The surface this binder covers, on the bromodomain of human bromodomain testis-specific protein, is built from helices and the loops between them. It mixes aromatic and aliphatic side chains with a few polar and charged ones.

The target sequence is: RLTNQLQYLQKVVLKDLWKHSFSWPFQRPVDAVKLQLPDYYTIIKNPMDLNTIKKRLENKYYAKASECIEDFNTMFSNCYLYNKPGDDIVLMAQALEKLFMQKLSQM

The binder is a nanobody, and it starts as: EVQLLESGGGLVQPGGSLRLSCAASGFRIVYSVMSWVRQAPGKGPEWVSGINGVTLDTYYARSVEGRFTISRDNSKNTLYLQMNSLRAEDTAVYYCAKERIGATRPTLEGIDHRGQGTLVTVSS

Modelled complex:
């Protein structure tokens, strides 16, 4: 059940974000134990990452594009909520979000 | 402001061990690629080891592989270098270093900040 917009999110948006040099921290779910971030799941109630979005697109989990876009926005918002302005990870997320918005405007 | 403060250097006999620490402030090491670099007297800097804080991939120069272990404690924002089987040629000032934003693998050329260093002397 891939709409034209979901195909664009998979083949263009996700592909281009994944290739961006700042994407590597977002390419897997945060493992708070392994990364020694004991408060992560106390603060972040809806974890999200690019691999989860990738799998959801591959498995046709989304009924419509807005659901996928919500997952991207959750991923960025989680980063901004957990971290401080000016942190490297926030700067990286901001760059990815800018690219994301640029690609969405072409949809 | 990024600050890196190395400690744990000293005089040690060949075959001995030391553990270097690097306290980081002004950024979180968990999201960074971090390195150890050393500079022996009269020589240029030599990259020693690095770690990607998110993937936890570790990297070593061949001259230290099997003898040195890089690690970190993200709750203390601290990077470590465990140095075993030390040799005279390991004598150097050891620097903790942060790679530029967006780096995925450590390189000497990618370093944008380093600390003041800690001296390691391996001598009998």
């Amino acid at each position: 059940r891939l709409t034209n917009q979901l195909q664009y999110l998979q083949k263009v948006v996700l592909k281009d974000l994944w290739k961006h040099s700042f994407s590597w921290p977002f390419q897997r779910p945060v493992d708070a134990v392994k990364l020694q971030l004991p408060d992560y799941y106390t603060i972040i109630k809806n974890p999200m990452d690019l691999n989860t979005i990738k799998k959801r697109l591959e498995n046709k989990y989304y009924a419509k594009a807005s659901e996928c876009i919500e997952d991207f926005n959750t991923m960025f918002s989680n980063c901004y909520l957990y971290n401080k302005p000016g942190d490297d990870i926030v700067l990286m997320a901001q760059a990815l979000e800018k690219l994301f918005m640029q690609k969405l405007s072409q949809m | 402001e990024v600050q890196l403060l190395e400690s744990g250097g000293g005089l040690v006999q060949p075959g001995g061990s030391l553990r270097l620490s690097c306290a980081a402030s002004g950024f979180r090491i968990v999201y960074s690629v971090m390195s150890w670099v050393r500079q022996a007297p009269g020589k240029g800097p030599e990259w020693v080891s690095g770690i990607n804080g998110v993937t936890l991939d570790t990297y070593y120069a061949r001259s230290v592989e099997g003898r040195f272990t890089i690690s970190r404690d993200n709750s203390k924002n601290t990077l470590y270098l465990q140095m075993n089987s030390l040799r005279a040629e390991d004598t150097a000032v050891y620097y903790c270093a942060k790679e530029r934003i967006g780096a995925t693998r450590p390189t000497l050329e990618g370093i944008d900040h380093r600390g003041q260093g800690t001296l390691v002397t391996v001598s009998s």

Residues are numbered sequentially along each chain, not by an antibody scheme. Every structure and outcome here is a computed prediction, with no experiment behind it. Each mutant is made from the best design so far, called the baseline.

Y31F removes the hydroxyl from a CDR1 tyrosine that hydrogen-bonds to target N83 and rests against N83 and I89. Compared with the baseline, the mutant shows a predicted gain in affinity. The phenylalanine keeps the I89 contact and gives up the hydrogen bond, which suggests that a nonpolar ring suits this site. Y31F is carried forward.

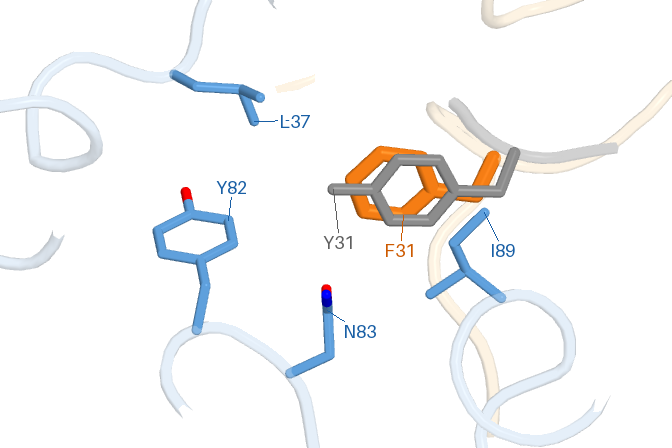
Y31F beside target L37, Y82, N83 and I89, with the old side chain gray, the new one orange and target residues blue. Throughout, dashed lines are the polar contacts of just the one model drawn; the discussion ignores those that don't recur across predictions.

V54I enlarges a CDR2 valine lying against target W24 and P25. The binder is predicted to end up binding about as well as before. Isoleucine touches the same residues, while binder L56 loses contact with target K34 and L35, so the extra carbon seems to buy nothing. Valine stays.

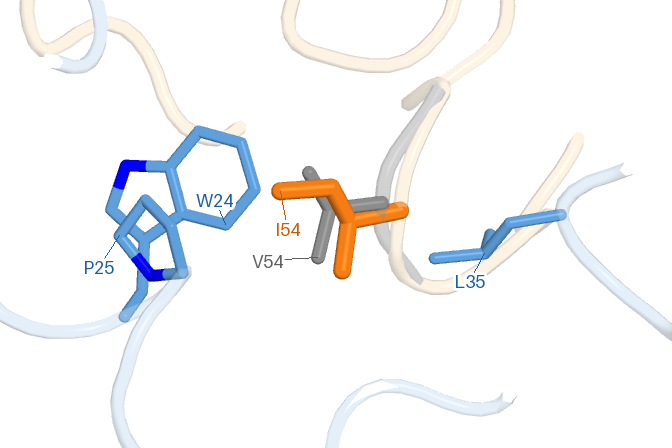
V54I beside target W24, P25 and L35.

L56M replaces that CDR2 leucine, which leans on target K34 and L35. The mutation makes an equivalent binder in the prediction and is not kept. Methionine reaches the same partners, and binder F31 gains contact with target N83. Either greasy side chain apparently serves.

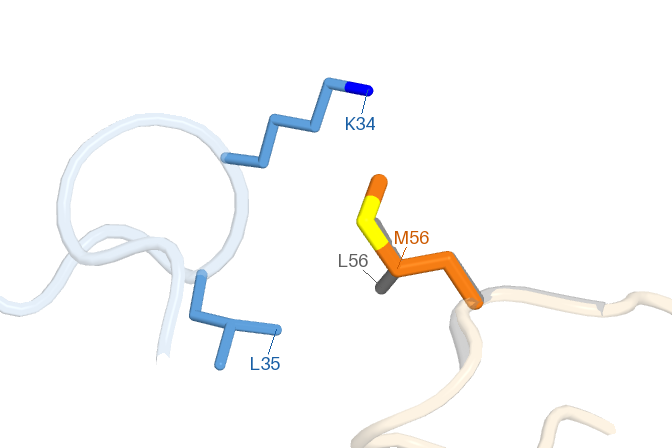
L56M beside target K34 and L35.

V54A and A103V together shorten the valine on target W24 and P25 and enlarge a CDR3 alanine that grazes W24. This mutant is predicted to perform on par with the baseline, which stands. Both positions keep their contacts. Binder F31 picks up target L35 and L37, while binder V30 loses L35 and binder I101 loses target L91, so small shifts may cancel.

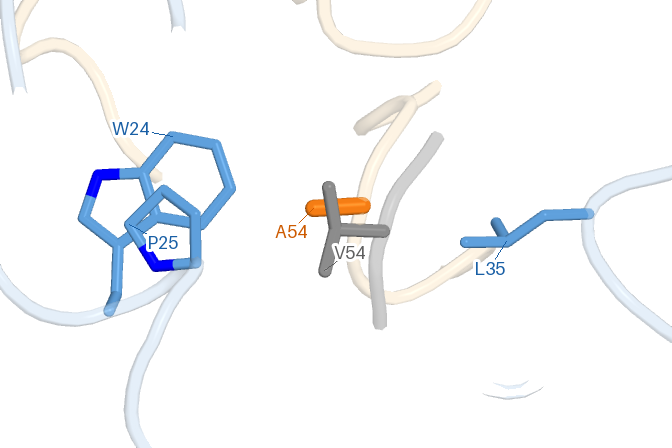
V54A beside target W24, P25 and L35.

V54A now comes alone, trimming the same valine over target W24 and P25. With this mutation, the complex is expected to be slightly less stable. Alanine reaches only W24, and binder V30 slips off target L37. The shorter side chain probably covers this patch less reliably, and it is dropped.

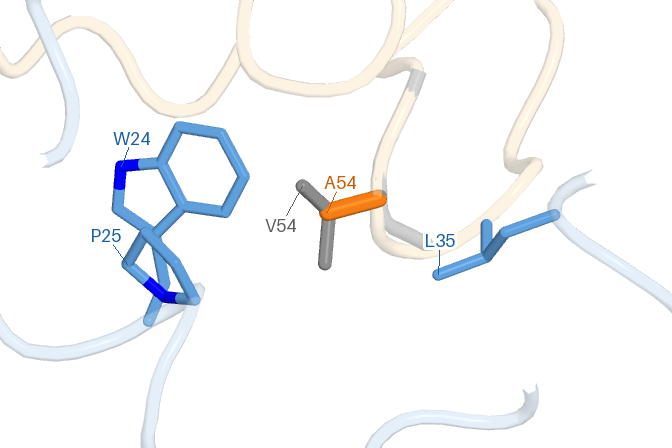
V54A alone, with target W24, P25 and L35.

K98S replaces the CDR3 lysine that forms a salt bridge with target D88. With serine in place, the modelled binder falls far below the baseline. No reliable bound arrangement emerges, so there are no new contacts to read. Serine is short and neutral, and the likely inference is that the charge pair anchors the loop. Lysine stays.

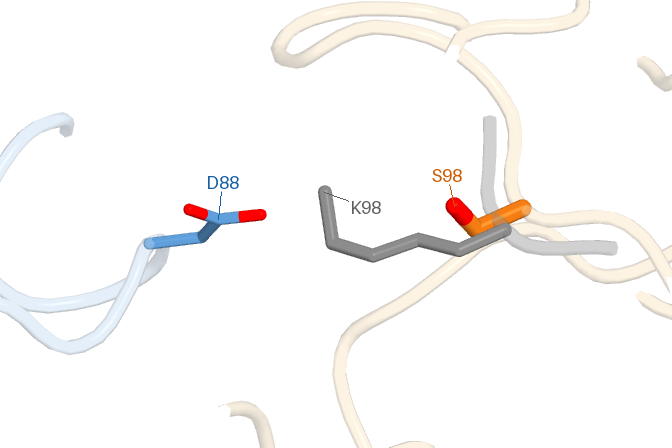
K98S beside target D88.

I101L moves the branch point of a CDR3 side chain that touches target D88, L91 and M92. The mutant shows essentially no change in predicted affinity and is set aside. Leucine keeps those partners and adds target F22, a gain perhaps offset by binder L56 leaving target K34 and L35.

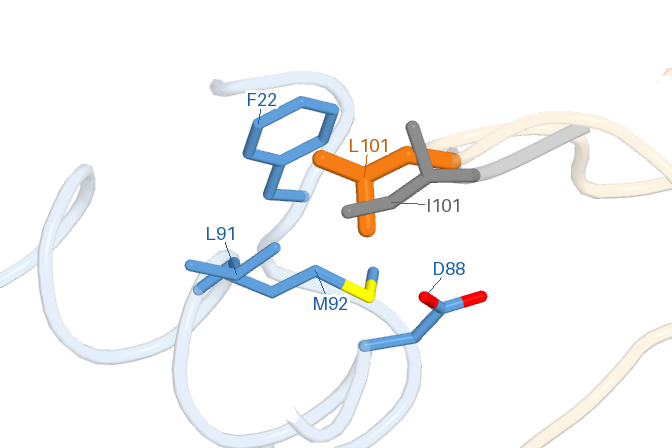
I101L among target F22, D88, L91 and M92.

I101V shortens that isoleucine on target D88, L91 and M92, while T104K replaces a CDR3 threonine against target W24. The binder is predicted to end up binding far better. Valine keeps D88 and L91 but loses M92, and lysine stays on W24, so the contacts do not explain the gain. Lysine can lie favorably across a tryptophan ring, but neither mutation is tested alone. Both join the baseline.

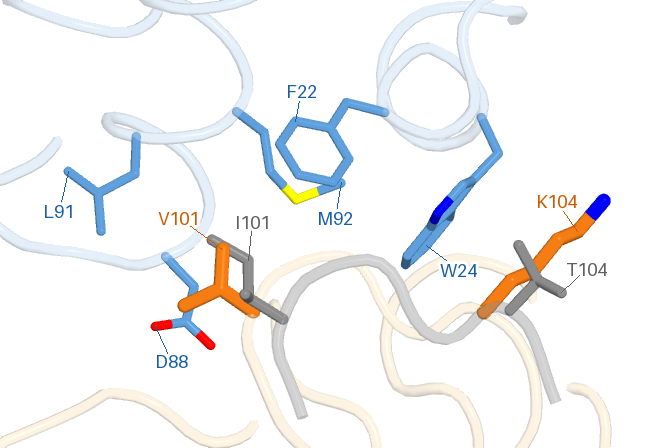
I101V and T104K with target F22, W24, D88, L91 and M92.

F31Y restores the hydroxyl to a ring now touching target L37, Y82, N83 and I89, and K104D reverses the charge beside target W24. Relative to the baseline, the pair makes a poorer binder in the prediction and is discarded. Tyrosine regains its hydrogen bond to N83 but loses L37 and Y82, while aspartate still touches W24. Binder R28 and R72 gain polar contacts, apparently too little to compensate. Either mutation could be responsible.

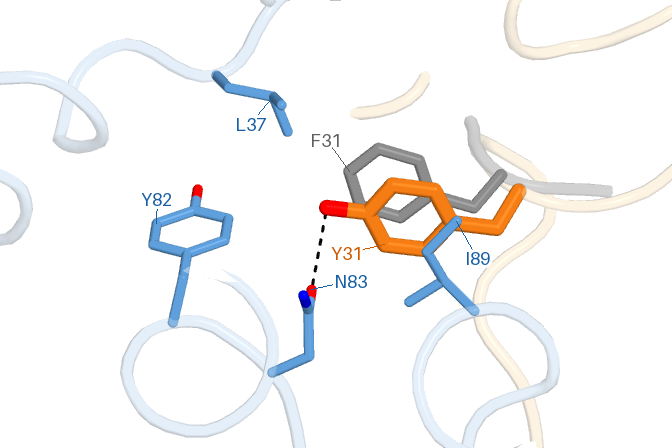
F31Y among target L37, Y82, N83 and I89.

R28S removes a CDR1 arginine that lies along target Y82 and hydrogen-bonds to N83. This mutant is computed to perform slightly better than the baseline, and replaces it. Serine merely brushes target D87. Perhaps holding a long, flexible arginine here costs more than its contacts return.

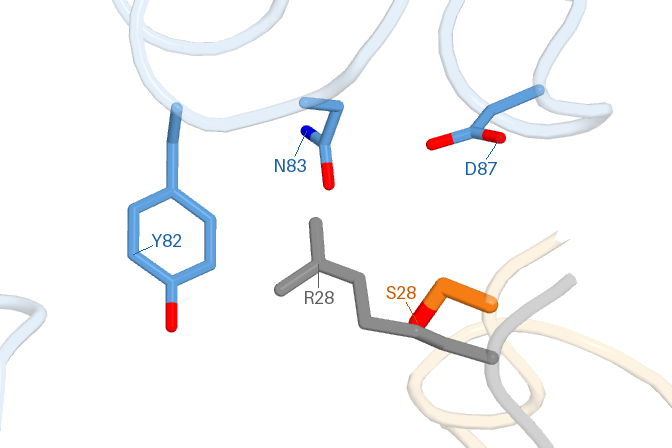
R28S near target Y82, N83 and D87.

R100Y changes a CDR3 arginine with only a glancing contact to target D88. If the binder acquires it, the complex is expected to be about as stable as before. Tyrosine is just as peripheral, which may explain the tolerance, although binder V101 loses target F22 and binder G102 loses its backbone hydrogen bond to target W24. The baseline stands.

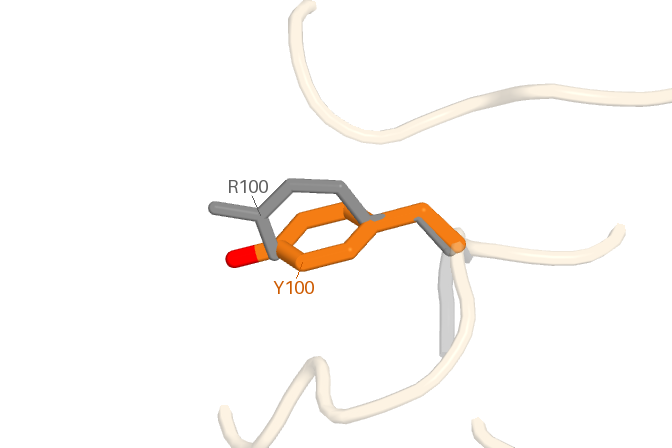
R100Y, with no target residue close enough to draw.

S28Y puts a large ring in place of the serine that brushes target D87. The modelled binder underperforms the baseline by a wide margin. Tyrosine meets target K84 and binder V30 gains target L35, but the binder loses the L56 contacts and the hydrogen bond from G102 to target W24. Bulk here may shift how the whole nanobody sits. Serine stays.

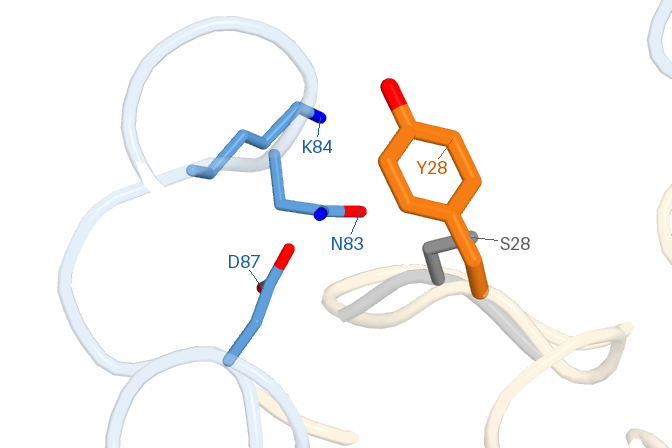
S28Y near target N83, K84 and D87.

F31H puts a smaller, polar ring where phenylalanine touches target L37, Y82, N83 and I89. Compared with the baseline, the mutant shows a predicted loss of affinity and is not kept. Histidine retains only I89, and binder V101 loses target F22. As with tyrosine, polarity seems unwelcome in this largely hydrophobic site.

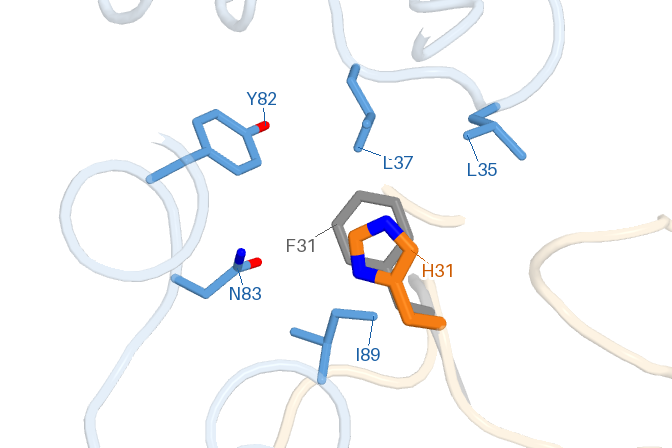
F31H among target L35, L37, Y82, N83 and I89.

S28R and F31Y restore the starting CDR1, replacing the serine near target D87 and the phenylalanine on target L37, Y82, N83 and I89. The binder is predicted to end up binding worse. Both restored residues hydrogen-bond to N83, but the ring again loses L37 and Y82. In line with the single mutants, nonpolar packing seems worth more here than these hydrogen bonds. Neither mutation is kept.

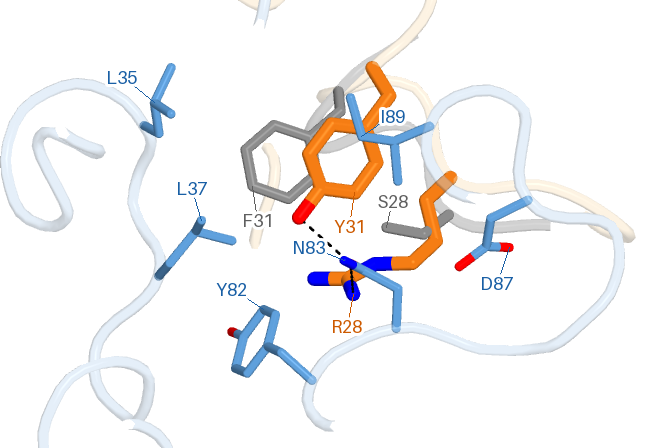
F31Y and S28R with target L35, L37, Y82, N83, D87 and I89.

V54A trims the valine on target W24 and P25, while K104G removes the lysine side chain lying on W24. Together they make a poorer binder in the prediction, and the baseline stands. Alanine keeps both partners, glycine hardly reaches W24, and binder F31 trades target L37, Y82 and N83 for L35. Uncovering W24 is a plausible cause, though the cost cannot be assigned to either mutation.

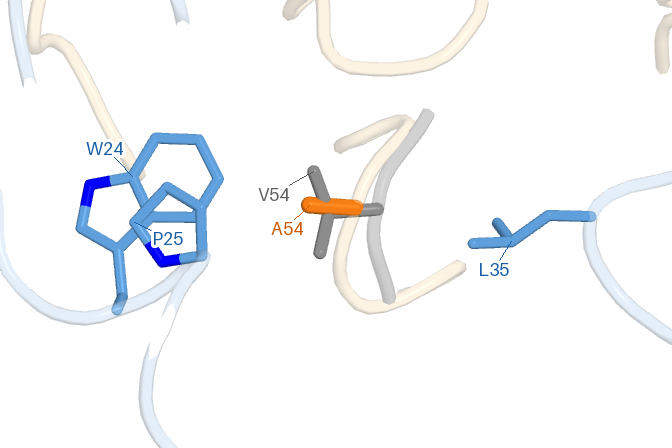
V54A with target W24, P25 and L35.

L56G, T58I and R100K arrive together. In CDR2, the leucine rests on target K34 and L35 and the threonine has no lasting target contact, while the CDR3 arginine skims target D88. This mutant is predicted to perform better than the baseline, and all three mutations are kept. None of the new residues touches the target much, but backbone hydrogen bonds appear from binder T55 to target K34 and from binder S28 to target D87, and binder F31 reaches target V30. Glycine may let CDR2 settle closer, though its effect is not isolated.

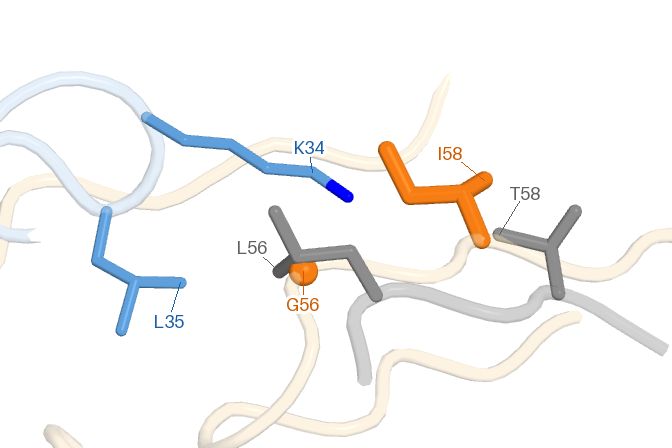
L56G and T58I near target K34 and L35.

That mutant is the best design overall, with a confidently modelled interface and far better predicted binding than the start. It carries R28S, Y31F, L56G, T58I, R100K, I101V and T104K.

Its sequence is: EVQLLESGGGLVQPGGSLRLSCAASGFSIVFSVMSWVRQAPGKGPEWVSGINGVTGDIYYARSVEGRFTISRDNSKNTLYLQMNSLRAEDTAVYYCAKEKVGAKRPTLEGIDHRGQGTLVTVSS

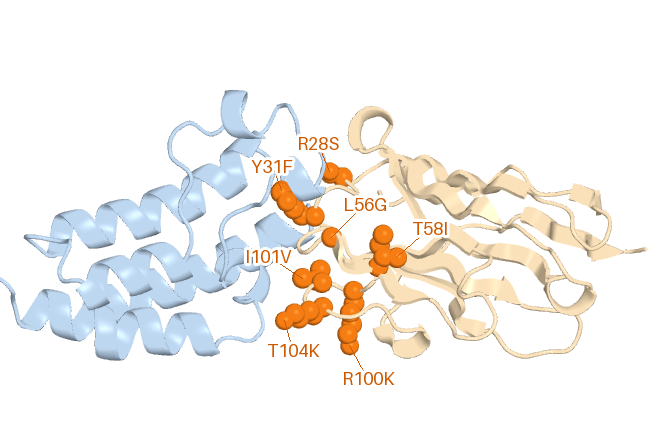
The whole final complex, with the target pale blue, the binder pale orange and side chains that differ from the start as orange spheres.

The predictions favor a binder with a nonpolar aromatic ring at position 31, seated among target V30, L37, Y82, N83 and I89, and a lysine at 98 to pair with target D88. They also favor keeping target W24 well covered, here by binder N52, a valine or isoleucine at 54, the backbone of G102 and a lysine at 104. That lysine is supported jointly with valine at 101, which meets target F22, D88 and L91. Serine is the best of the residues tried at binder position 28, and glycine at 56 is favored in company with T58I and R100K. Position 100 appears tolerant.

The predictions argue against removing the binder's charge at 98, placing a bulky ring at 28 or making the ring at 31 more polar. Aspartate and glycine at 104 are also suspect, though each appears only alongside another unfavorable mutation. Side-chain hydrogen bonds to target N83 do not seem worth pursuing at the expense of hydrophobic fit.